Scientist: The target is the SdpA family antimicrobial peptide system protein from Nocardioides, possibly one domain of it: MSRLLGRRWLLPAVVVGCLLVGGWWWSHPDVLDEEYGGSMRAAPVAWREGSVFSVGLTDPGHFPADGTLRLRSIAVHFSKAPEEDPTVEVLRCREVRTEGGGTLAVGALHRRPPREHECVAAEAGTVLGPEHQLVAVLHPGSPGRYRIAGLTIGYRLDRAHLWRTGTETMSTSVSVGFRE
The starting design is a 76-residue minibinder: MKIDLKRDEDSDDGIYEFEVHYKGKRYRARLYPGDNYVELYSDEDDDIYAQMFYSKITEENVVKIAKDFVKLFFDI

A model of the two together, with the target as the first chain:
Amino acid sequence: MSRLLGRRWLLPAVVVGCLLVGGWWWSHPDVLDEEYGGSMRAAPVAWREGSVFSVGLTDPGHFPADGTLRLRSIAVHFSKAPEEDPTVEVLRCREVRTEGGGTLAVGALHRRPPREHECVAAEAGTVLGPEHQLVAVLHPGSPGRYRIAGLTIGYRLDRAHLWRTGTETMSTSVSVGFRE
Amino acid sequence: MKIDLKRDEDSDDGIYEFEVHYKGKRYRARLYPGDNYVELYSDEDDDIYAQMFYSKITEENVVKIAKDFVKLFFDI
């Protein structure tokens, strides 16, 4: 009697343990588990209509090569701004291969990303791969100081025969000033 | 185009500096091989006008990288 009960317990316990481990693995993808802790202060420039500031929000090679990652949602976070809802667009840009033998990616620019980066709007359904970078383009509506604190994305990752969804926050501190 | 790179001999990582003259304005630039990026500075302060990441900077390719940065950033 007790040996049969002991074997019965072992099978359910193994199944439950596998489901818990599998569930934890499925709900905690580490694909985008990078926290960015760096800070940067861009040179202030005179504000004018049409001013823009671009900043790369992900490092080169951040996104996986061994699956398909699709964007589901995106939000840029400001910790400081002289207006209530700063206008910001997010682009998927491509790393540029150069004559120097490496790749070039956007850091911080007082302009839109160069055409060579082939940037497109980053929207739900946008595919993100290892050659891609997410870039925020700020369109300041007024003079003053802006600080970008980071980016939150929701995504779906399809790998082999499995798929996972997740949300990741990439923290940063990038400030830029626009003088009157 | 010719870029006169100067190596900072006081730095263990070999930071490189050069100047860029574009449309009558002078910019200072630095390349950081240890940190894989290039920066453009204001002469009047240490604030950054532009920064771009570069996957690998070596003594053998640093001049080409500086040229690539100037071409790409200034749309030349």
Structures and effects alike are computed, not measured: each effect given here is read from how a structure prediction model scores the interface.
The first trial makes the replacement Asp47→Tyr, in the binder loop just before strand 5. How does it compare with the parent, here the starting design?

Colleague: The predicted effect is negative. In the parent, Asp47 packs against the target's Ala43 and Pro44, two small residues in a loop. Tyr47 is not placed with any confidence, so that contact can't be counted on. Probably the large aromatic ring suits this spot less well than the compact aspartate. The parent stays as it is.

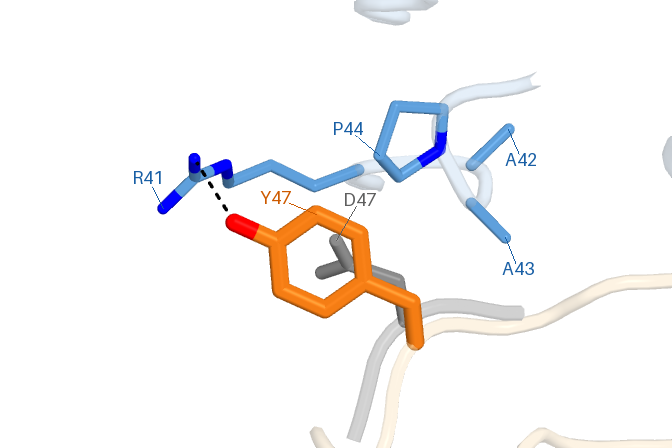
Close-up of Asp47→Tyr near the target's Arg41, Ala42, Ala43 and Pro44, with the old side chain gray, the new one orange and the target's residues blue. The close-ups each come from a single predicted structure, whose polar contacts are dashed; some don't hold up in repeat predictions, and the text doesn't count them.

Scientist: Next is Asp68→Glu, on binder helix 1. It keeps the negative charge and lengthens the side chain. What does Asp68 do in the parent, and what happens to binding?

Colleague: Predicted binding is unchanged. The side chain of Asp68 hydrogen-bonds to the target's Thr98 and to the backbone of Glu99 and Gly100, even though Glu99 carries the same charge. Glu68 still packs against Thr98 and keeps the bond to the Glu99 backbone, but loses the other two. Elsewhere, binder Ser55 gains a hydrogen bond to Thr103, while Lys64 no longer packs against Gly100. The shared acidic group may be why so little changes overall. Asp68 stays in the parent.

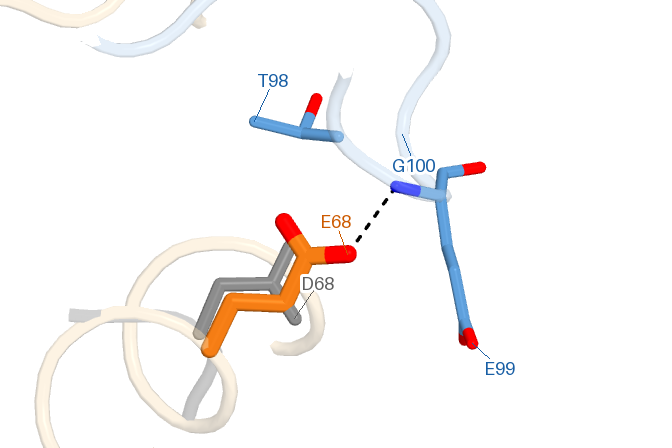
Close-up of Asp68→Glu with the target's Thr98, Glu99 and Gly100.

Scientist: Phe73→Tyr comes near the end of the same helix, and adds a hydroxyl to the ring. Does that matter?

Colleague: It is a much better predicted binder, and Tyr73 joins the parent. Yet the contacts look the same before and after: the ring packs against the target's Leu109 and Arg111, and the residue's backbone hydrogen-bonds to Arg111. The new hydroxyl may be more at ease than a bare ring edge beside a charged residue such as Arg111, but no new bond appears, so the contacts themselves leave the gain unexplained.

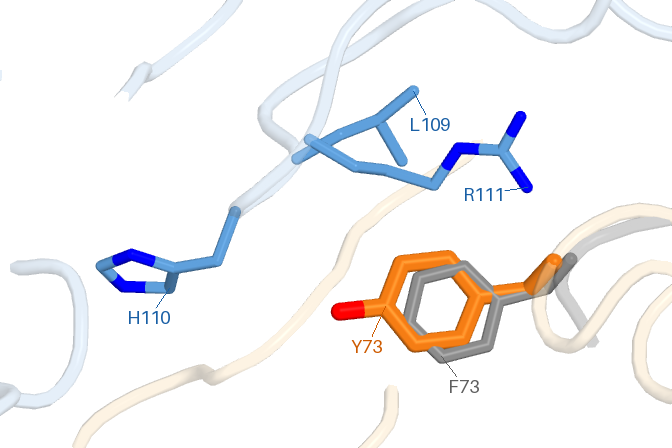
Close-up of Phe73→Tyr with the target's Leu109, His110 and Arg111.

Scientist: With Tyr73 in the parent, the next replacement is Tyr54→Leu, on strand 5. An aromatic residue gives way to a smaller aliphatic one. What is the result?

Colleague: It is expected to be a stronger binder, so Leu54 is carried forward too. Tyr54 packs against the target's Thr98 and Leu104, whereas Leu54 packs against Leu104 alone. The binder's Lys56 also ends up near Arg97, a like charge that should not help. An aliphatic side chain is a natural partner for Leu104, which may count for more than the lost touch on Thr98.

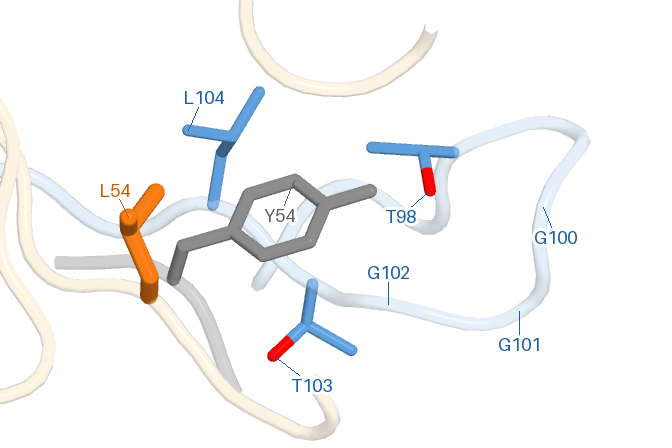
Close-up of Tyr54→Leu with target residues Thr98 to Leu104, Glu99 excepted.

Scientist: Now Leu72→Ile, on helix 1, which only moves the branch point of the side chain. What does the parent have there?

Colleague: Leu72 packs against the target's Val96, Leu104, Pro114 and Glu116, and its backbone hydrogen-bonds to Arg111. Predicted binding is unchanged by the replacement. Ile72 keeps all four packing partners, though the backbone bond is no longer seen. Asp68 gains a bond to the Gly100 backbone, Met52 loses its packing on Ala105, and Lys56 moves away from Arg97. The two side chains are equal in size and equally greasy, which fits the flat result. Leu72 stays.

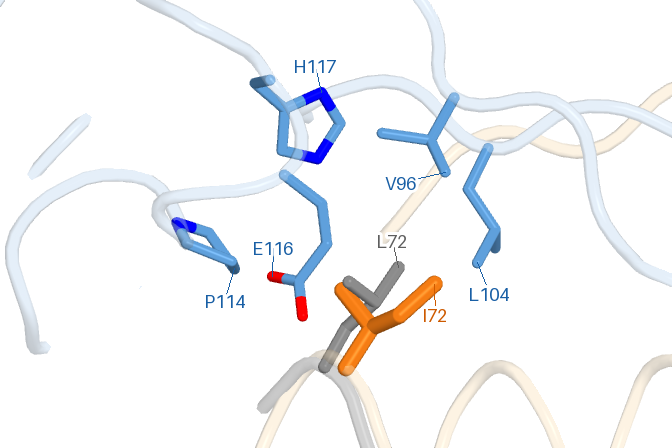
Close-up of Leu72→Ile with the target's Val96, Leu104, Pro114, Glu116 and His117.

Scientist: Back to strand 5 for Tyr49→Leu, the same kind of swap as at position 54. How does it fare here?

Colleague: It is a poorer predicted binder. Tyr49 packs against the target's Ala43, while Leu49 makes only slight contact with Ala108, Leu109 and His110. Nearby, Phe53 picks up Met40 as Ile48 lets it go, and Lys56 is no longer near Arg97. Leucine offers less surface than tyrosine, which may be part of the cost with the rest of this parent unchanged. Tyr49 is kept.

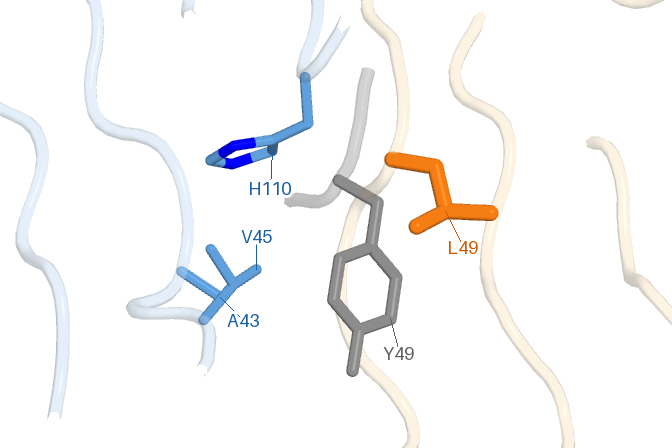
Close-up of Tyr49→Leu with the target's Ala43, Val45 and His110.

Scientist: This trial pairs two replacements: Asp46→Gly, in the loop before strand 5, and Phe53→Pro, within the strand. What do they do together?

Colleague: Together they are predicted to impair binding, and neither is carried forward. Position 46 has no steady contact with the target before or after. Phe53 packs against the target's Pro60, Val106 and Gly107, and shares a backbone-to-backbone hydrogen bond with Ala105. Pro53 keeps that bond and packs on Ala105 and Gly107, but loses Pro60 and Val106. Met52 trades Ala105 for Leu109, and Asp68 now packs on Glu99. Proline brings less surface and glycine a looser loop; the trial can't say which of them matters.

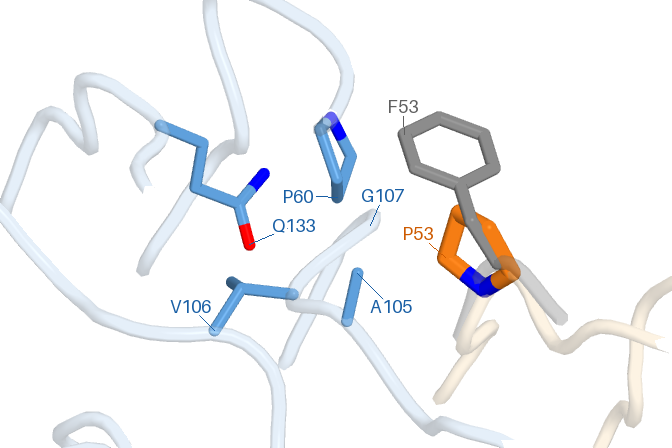
Close-up of Phe53→Pro with the target's Pro60, Ala105, Val106, Gly107 and Gln133.

Scientist: Position 72 returns with Leu72→Phe, which is bulkier and aromatic. Is there room for it?

Colleague: Apparently so, since the predicted effect is neutral. Phe72 keeps every contact of Leu72: packing on the target's Val96, Leu104, Pro114 and Glu116, and the backbone bond to Arg111. Around it, Met52 gains His117 and Ile65 gains Gly102. Ser55 loses its side-chain bond to the Thr103 backbone, and Asp75 is no longer close to the like-charged Glu116. The site seems to ask for a hydrophobic side chain without being strict about its shape. The parent keeps Leu72.

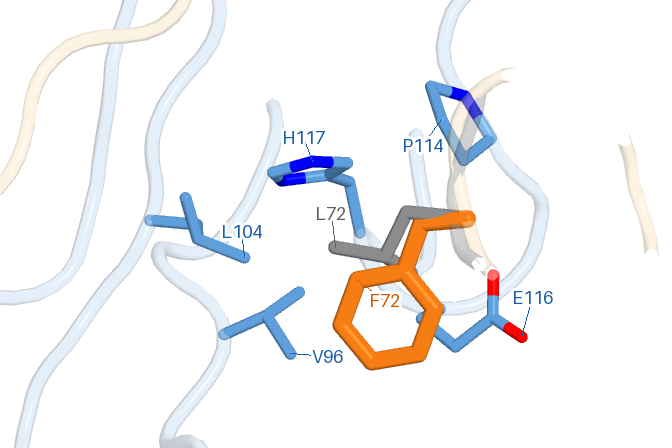
Close-up of Leu72→Phe with the target's Val96, Leu104, Pro114, Glu116 and His117.

Scientist: What about the same kind of enlargement at position 65, also on helix 1? The replacement is Ile65→Phe.

Colleague: Predicted binding is greatly reduced. Ile65 packs against the target's Thr98. Phe65 makes only faint contact with Thr98, Gly102 and Thr103, and the binder's Leu54 loses its packing on Leu104. The aromatic ring is probably too bulky here, costing a neighbor's contact as well as its own. Ile65 remains in the parent.

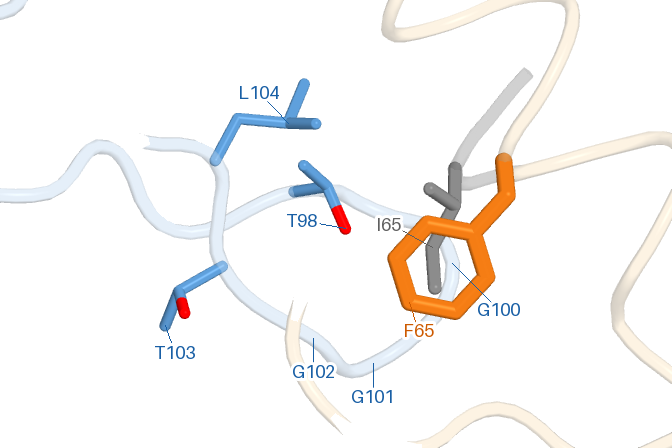
Close-up of Ile65→Phe with target residues Thr98 to Leu104, Glu99 excepted.

Scientist: The next trial brings back Tyr49→Leu, now together with Phe74→Trp near the end of helix 1. What does the pair do?

Colleague: It is expected to be a much weaker binder, so the parent is unchanged. Leu49 again gives up firm packing on the target's Ala43 for slight contact with Ala43, Ala108 and His110. Phe74 only grazes Arg111, and Trp74 has no steady contact at all. The neighbors shift more: Tyr73 loses both its packing on Arg111 and its backbone bond there, taking up Pro114 and a hydrogen bond to His117 instead. Leu72 lets go of Leu104, and Met52 gains Val106. Tyr49→Leu alone costs less in this same parent, so the larger loss suggests that the bulky tryptophan does harm, by itself or in combination.

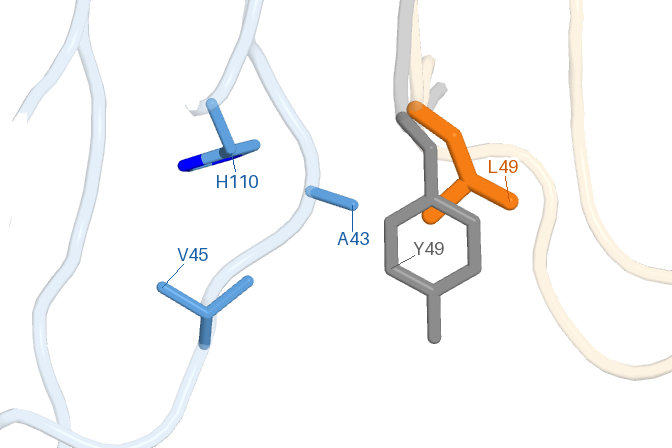
Close-up of Tyr49→Leu, from the paired trial, with the target's Ala43, Val45 and His110.

Scientist: Another tryptophan follows, Phe69→Trp, in the middle of helix 1. What does Phe69 contribute in the parent?

Colleague: Only a light touch on the target's Leu104. Trp69 packs on Leu104 properly, yet the predicted effect is strongly negative. Met52 gains Leu109, Ile48 loses Met40, and Lys56 moves away from Arg97. None of this accounts for so large a drop. The greater bulk of tryptophan may be hard to accommodate here, but that is a guess from size alone. Phe69 stays.

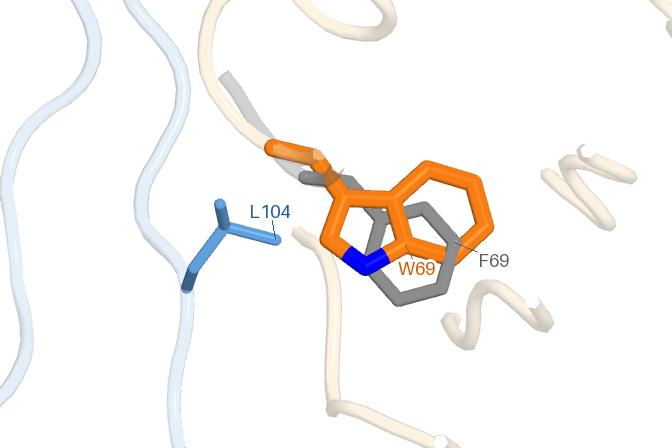
Close-up of Phe69→Trp with the target's Leu104.

Scientist: Tyr49→Leu appears once more, this time with Ile65→Leu on helix 1. How does this pair compare with the parent?

Colleague: It is a better predicted binder, and both replacements enter the parent. Leu49 no longer packs on the target's Ala43 but forms a backbone-to-backbone hydrogen bond with His110. Leu65 packs on Gly100 where Ile65 packed on Thr98. Ile48 now packs on Ala43, giving up Met40 and its backbone bond to Ala43; Asp47 leaves Ala43, while Met52 gains Leu109 and Phe53 gains Ala105. Since Tyr49→Leu is negative by itself, the gain seems to need Leu65, either for its own sake or because it lets Leu49 settle. Ile65→Leu alone is untested, so the two can't be separated.

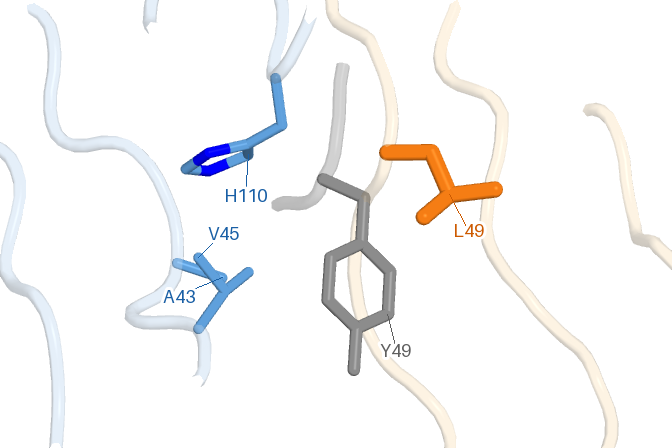
Close-up of Tyr49→Leu, from the trial that also changes position 65, with the target's Ala43, Val45 and His110.

Scientist: So the parent now has Leu49, Leu54, Leu65 and Tyr73. Phe53→Pro is tried on it, without the glycine at 46. What happens?

Colleague: Predicted binding stays level. Phe53 packs on the target's Pro60, Ala105, Val106 and Gly107; Pro53 keeps Ala105, Gly107 and the backbone bond to Ala105. Ala50 gains Leu109 and Leu72 gains Glu116, while Gln51 loses its backbone bond to Gly107 and Met52 loses Leu104 and Leu109. The phenylalanine ring seems dispensable here. The earlier negative result may therefore owe something to Gly46, or to the different parent. Phe53 is retained.

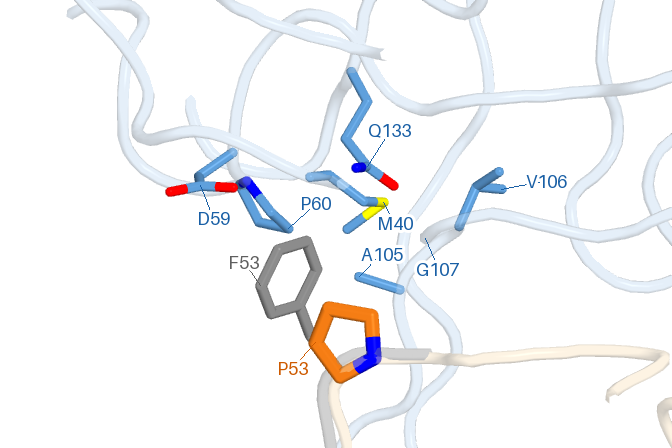
Close-up of Phe53→Pro with the target's Met40, Asp59, Pro60, Ala105, Val106, Gly107 and Gln133.

Scientist: Does Leu72→Ile behave any differently in this newer parent?

Colleague: No, the predicted effect is again neutral. Ile72 packs on the target's Val96, Leu104 and Pro114 just as Leu72 does, and adds Glu116. Swapping one aliphatic side chain for another of the same size probably leaves the hydrophobic contact much as it was. Leu72 stays.

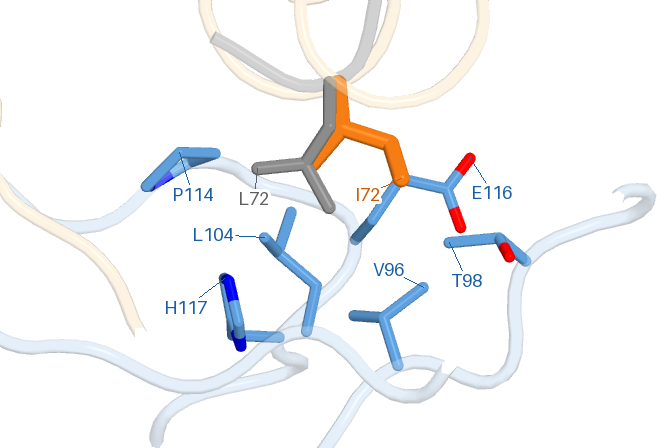
Close-up of Leu72→Ile with the target's Val96, Thr98, Leu104, Pro114, Glu116 and His117.

Scientist: Ser55→Thr is next, in the loop right after strand 5. It adds a methyl group and keeps the hydroxyl. What does that do?

Colleague: It leaves predicted binding where it was. Ser55 bonds to the target's Thr103 twice, backbone to backbone and from its side chain to the Thr103 backbone, and Thr55 does both as well. The shared hydroxyl is the likely reason, with the extra methyl neither helping nor hurting. The parent keeps Ser55.

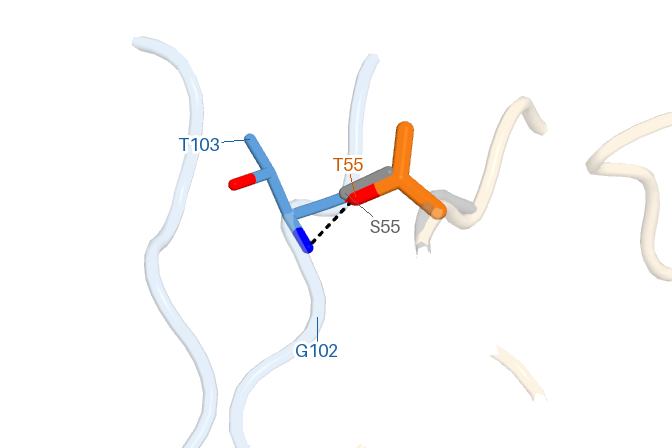
Close-up of Ser55→Thr with the target's Gly102 and Thr103.

Scientist: Further along, Thr58→Arg puts a long, positively charged side chain in the loop before helix 1. Does it find a partner on the target?

Colleague: It doesn't, and it is predicted to impair binding. Neither Thr58 nor Arg58 has a steady contact with the target, so the changes lie elsewhere. Leu49 loses its backbone bond to His110 and Met52 its packing on Leu109. Ile48 swaps packing on Ala43 for a backbone bond to it, Asp47 also packs there, and Asn61 packs on Gly100. The large charged side chain may disturb the binder indirectly, but the contacts don't show how. Thr58 is kept.

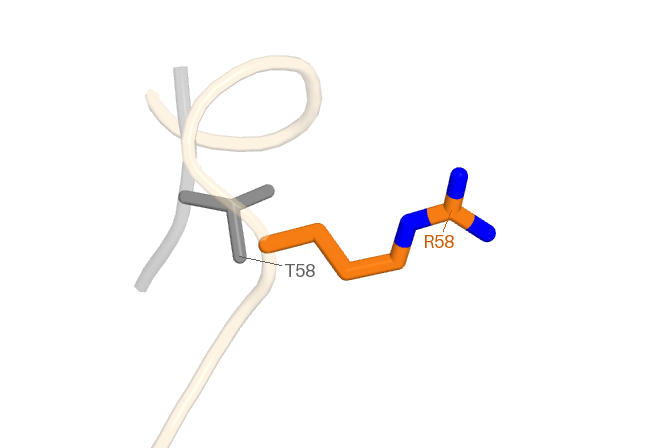
Close-up of Thr58→Arg, with the old binder laid onto the new pose and no target residue near enough to be drawn.

Scientist: Asn61→Glu falls at the start of the helix 1 region, and exchanges a neutral amide for an acid. What is Asn61 doing in the parent?

Colleague: Its side chain hydrogen-bonds to the backbone of the target's Gly100. The replacement is a poorer predicted binder: Glu61 packs on Gly100, but the bond is gone. Asp47 gains Ala43, Ser55 packs on Thr103 and Leu65 packs on Thr98, while Ile48 loses Ala43, Leu54 loses Gly102 and Lys64 loses Glu99. Losing the polar link to Gly100 is the plainest candidate for the cost. Asn61 stays.

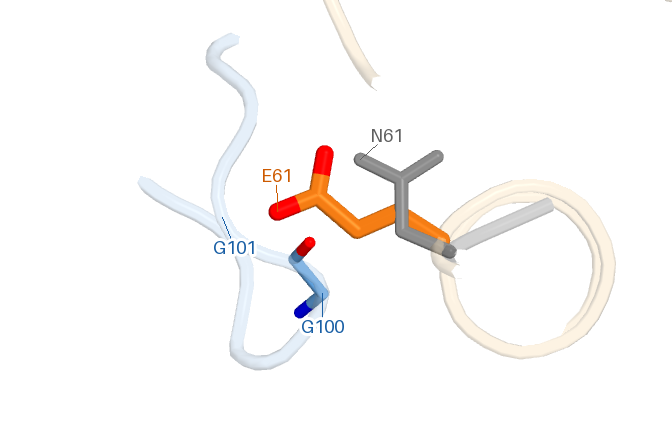
Close-up of Asn61→Glu with the target's Gly100 and Gly101.

Scientist: And Lys71→Arg, on helix 1, which keeps the positive charge?

Colleague: Predicted binding is unchanged. Lys71 forms a salt bridge with the target's Glu99 in the starting design, but has no steady contact in the current parent, and neither does Arg71. With the charge conserved and no contact to lose, a flat result is unsurprising. The parent keeps Lys71.

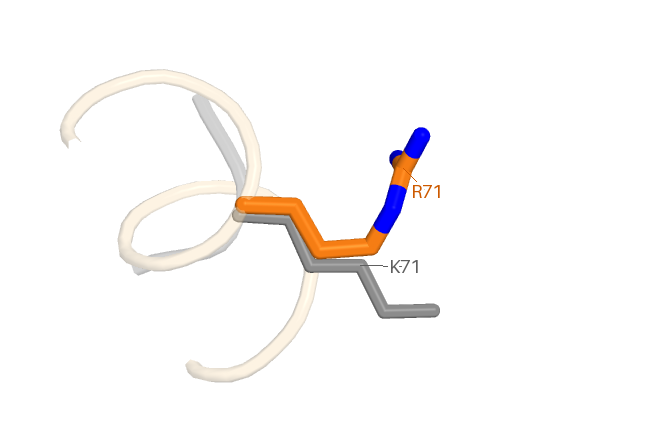
Close-up of Lys71→Arg, with no target residue near enough to be drawn.

Scientist: Which design is best overall, then?

Colleague: The parent that came out of the Tyr49→Leu and Ile65→Leu pair. It also carries Tyr54→Leu and Phe73→Tyr, and is expected to be a much stronger binder than the starting design.
Its sequence: MKIDLKRDEDSDDGIYEFEVHYKGKRYRARLYPGDNYVELYSDEDDDILAQMFLSKITEENVVKLAKDFVKLYFDI

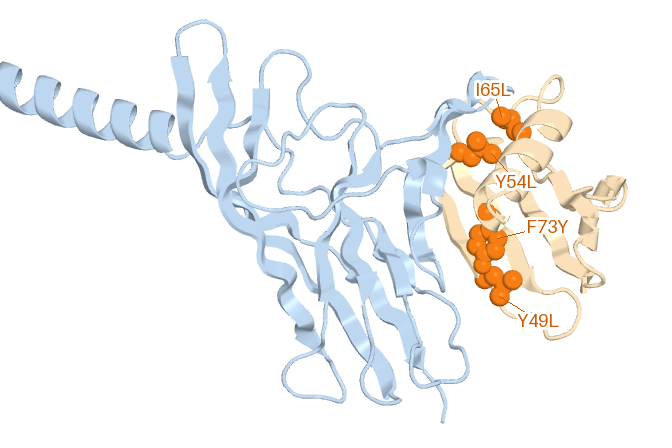
The whole final complex, with the target pale blue, the binder pale orange and the side chains that differ from the start shown as orange spheres.

Scientist: What does this target want from a binder, going by these predictions?

Colleague: They favor a strand and a helix working together. Strand 5 pairs with the target's strand around Ala105 to His110 through backbone hydrogen bonds, with the Ser55 loop extending the pairing to Thr103. Within it, position 54 favors leucine over tyrosine against Leu104. Position 53 tolerates proline in the final parent. Leucine at 49 is favored only alongside leucine at 65, so those two are best treated as a pair.

On helix 1, position 72 wants a hydrophobic side chain, and leucine, isoleucine and phenylalanine all serve. Position 73 strongly favors tyrosine over phenylalanine beside Arg111, for reasons the contacts don't reveal. Position 68 accepts either acid, bonding to the backbone near Glu99.

Small polar groups suit the edges: a hydroxyl at 55, serine or threonine, and asparagine at 61 for Gly100.

What to avoid is mostly bulk: phenylalanine at 65, tryptophan at 69, tyrosine at 47 and, less certainly, tryptophan at 74. The predictions also disfavor glutamate at 61 and arginine at 58. Glycine at 46 remains in doubt, because it was tried only together with proline at 53.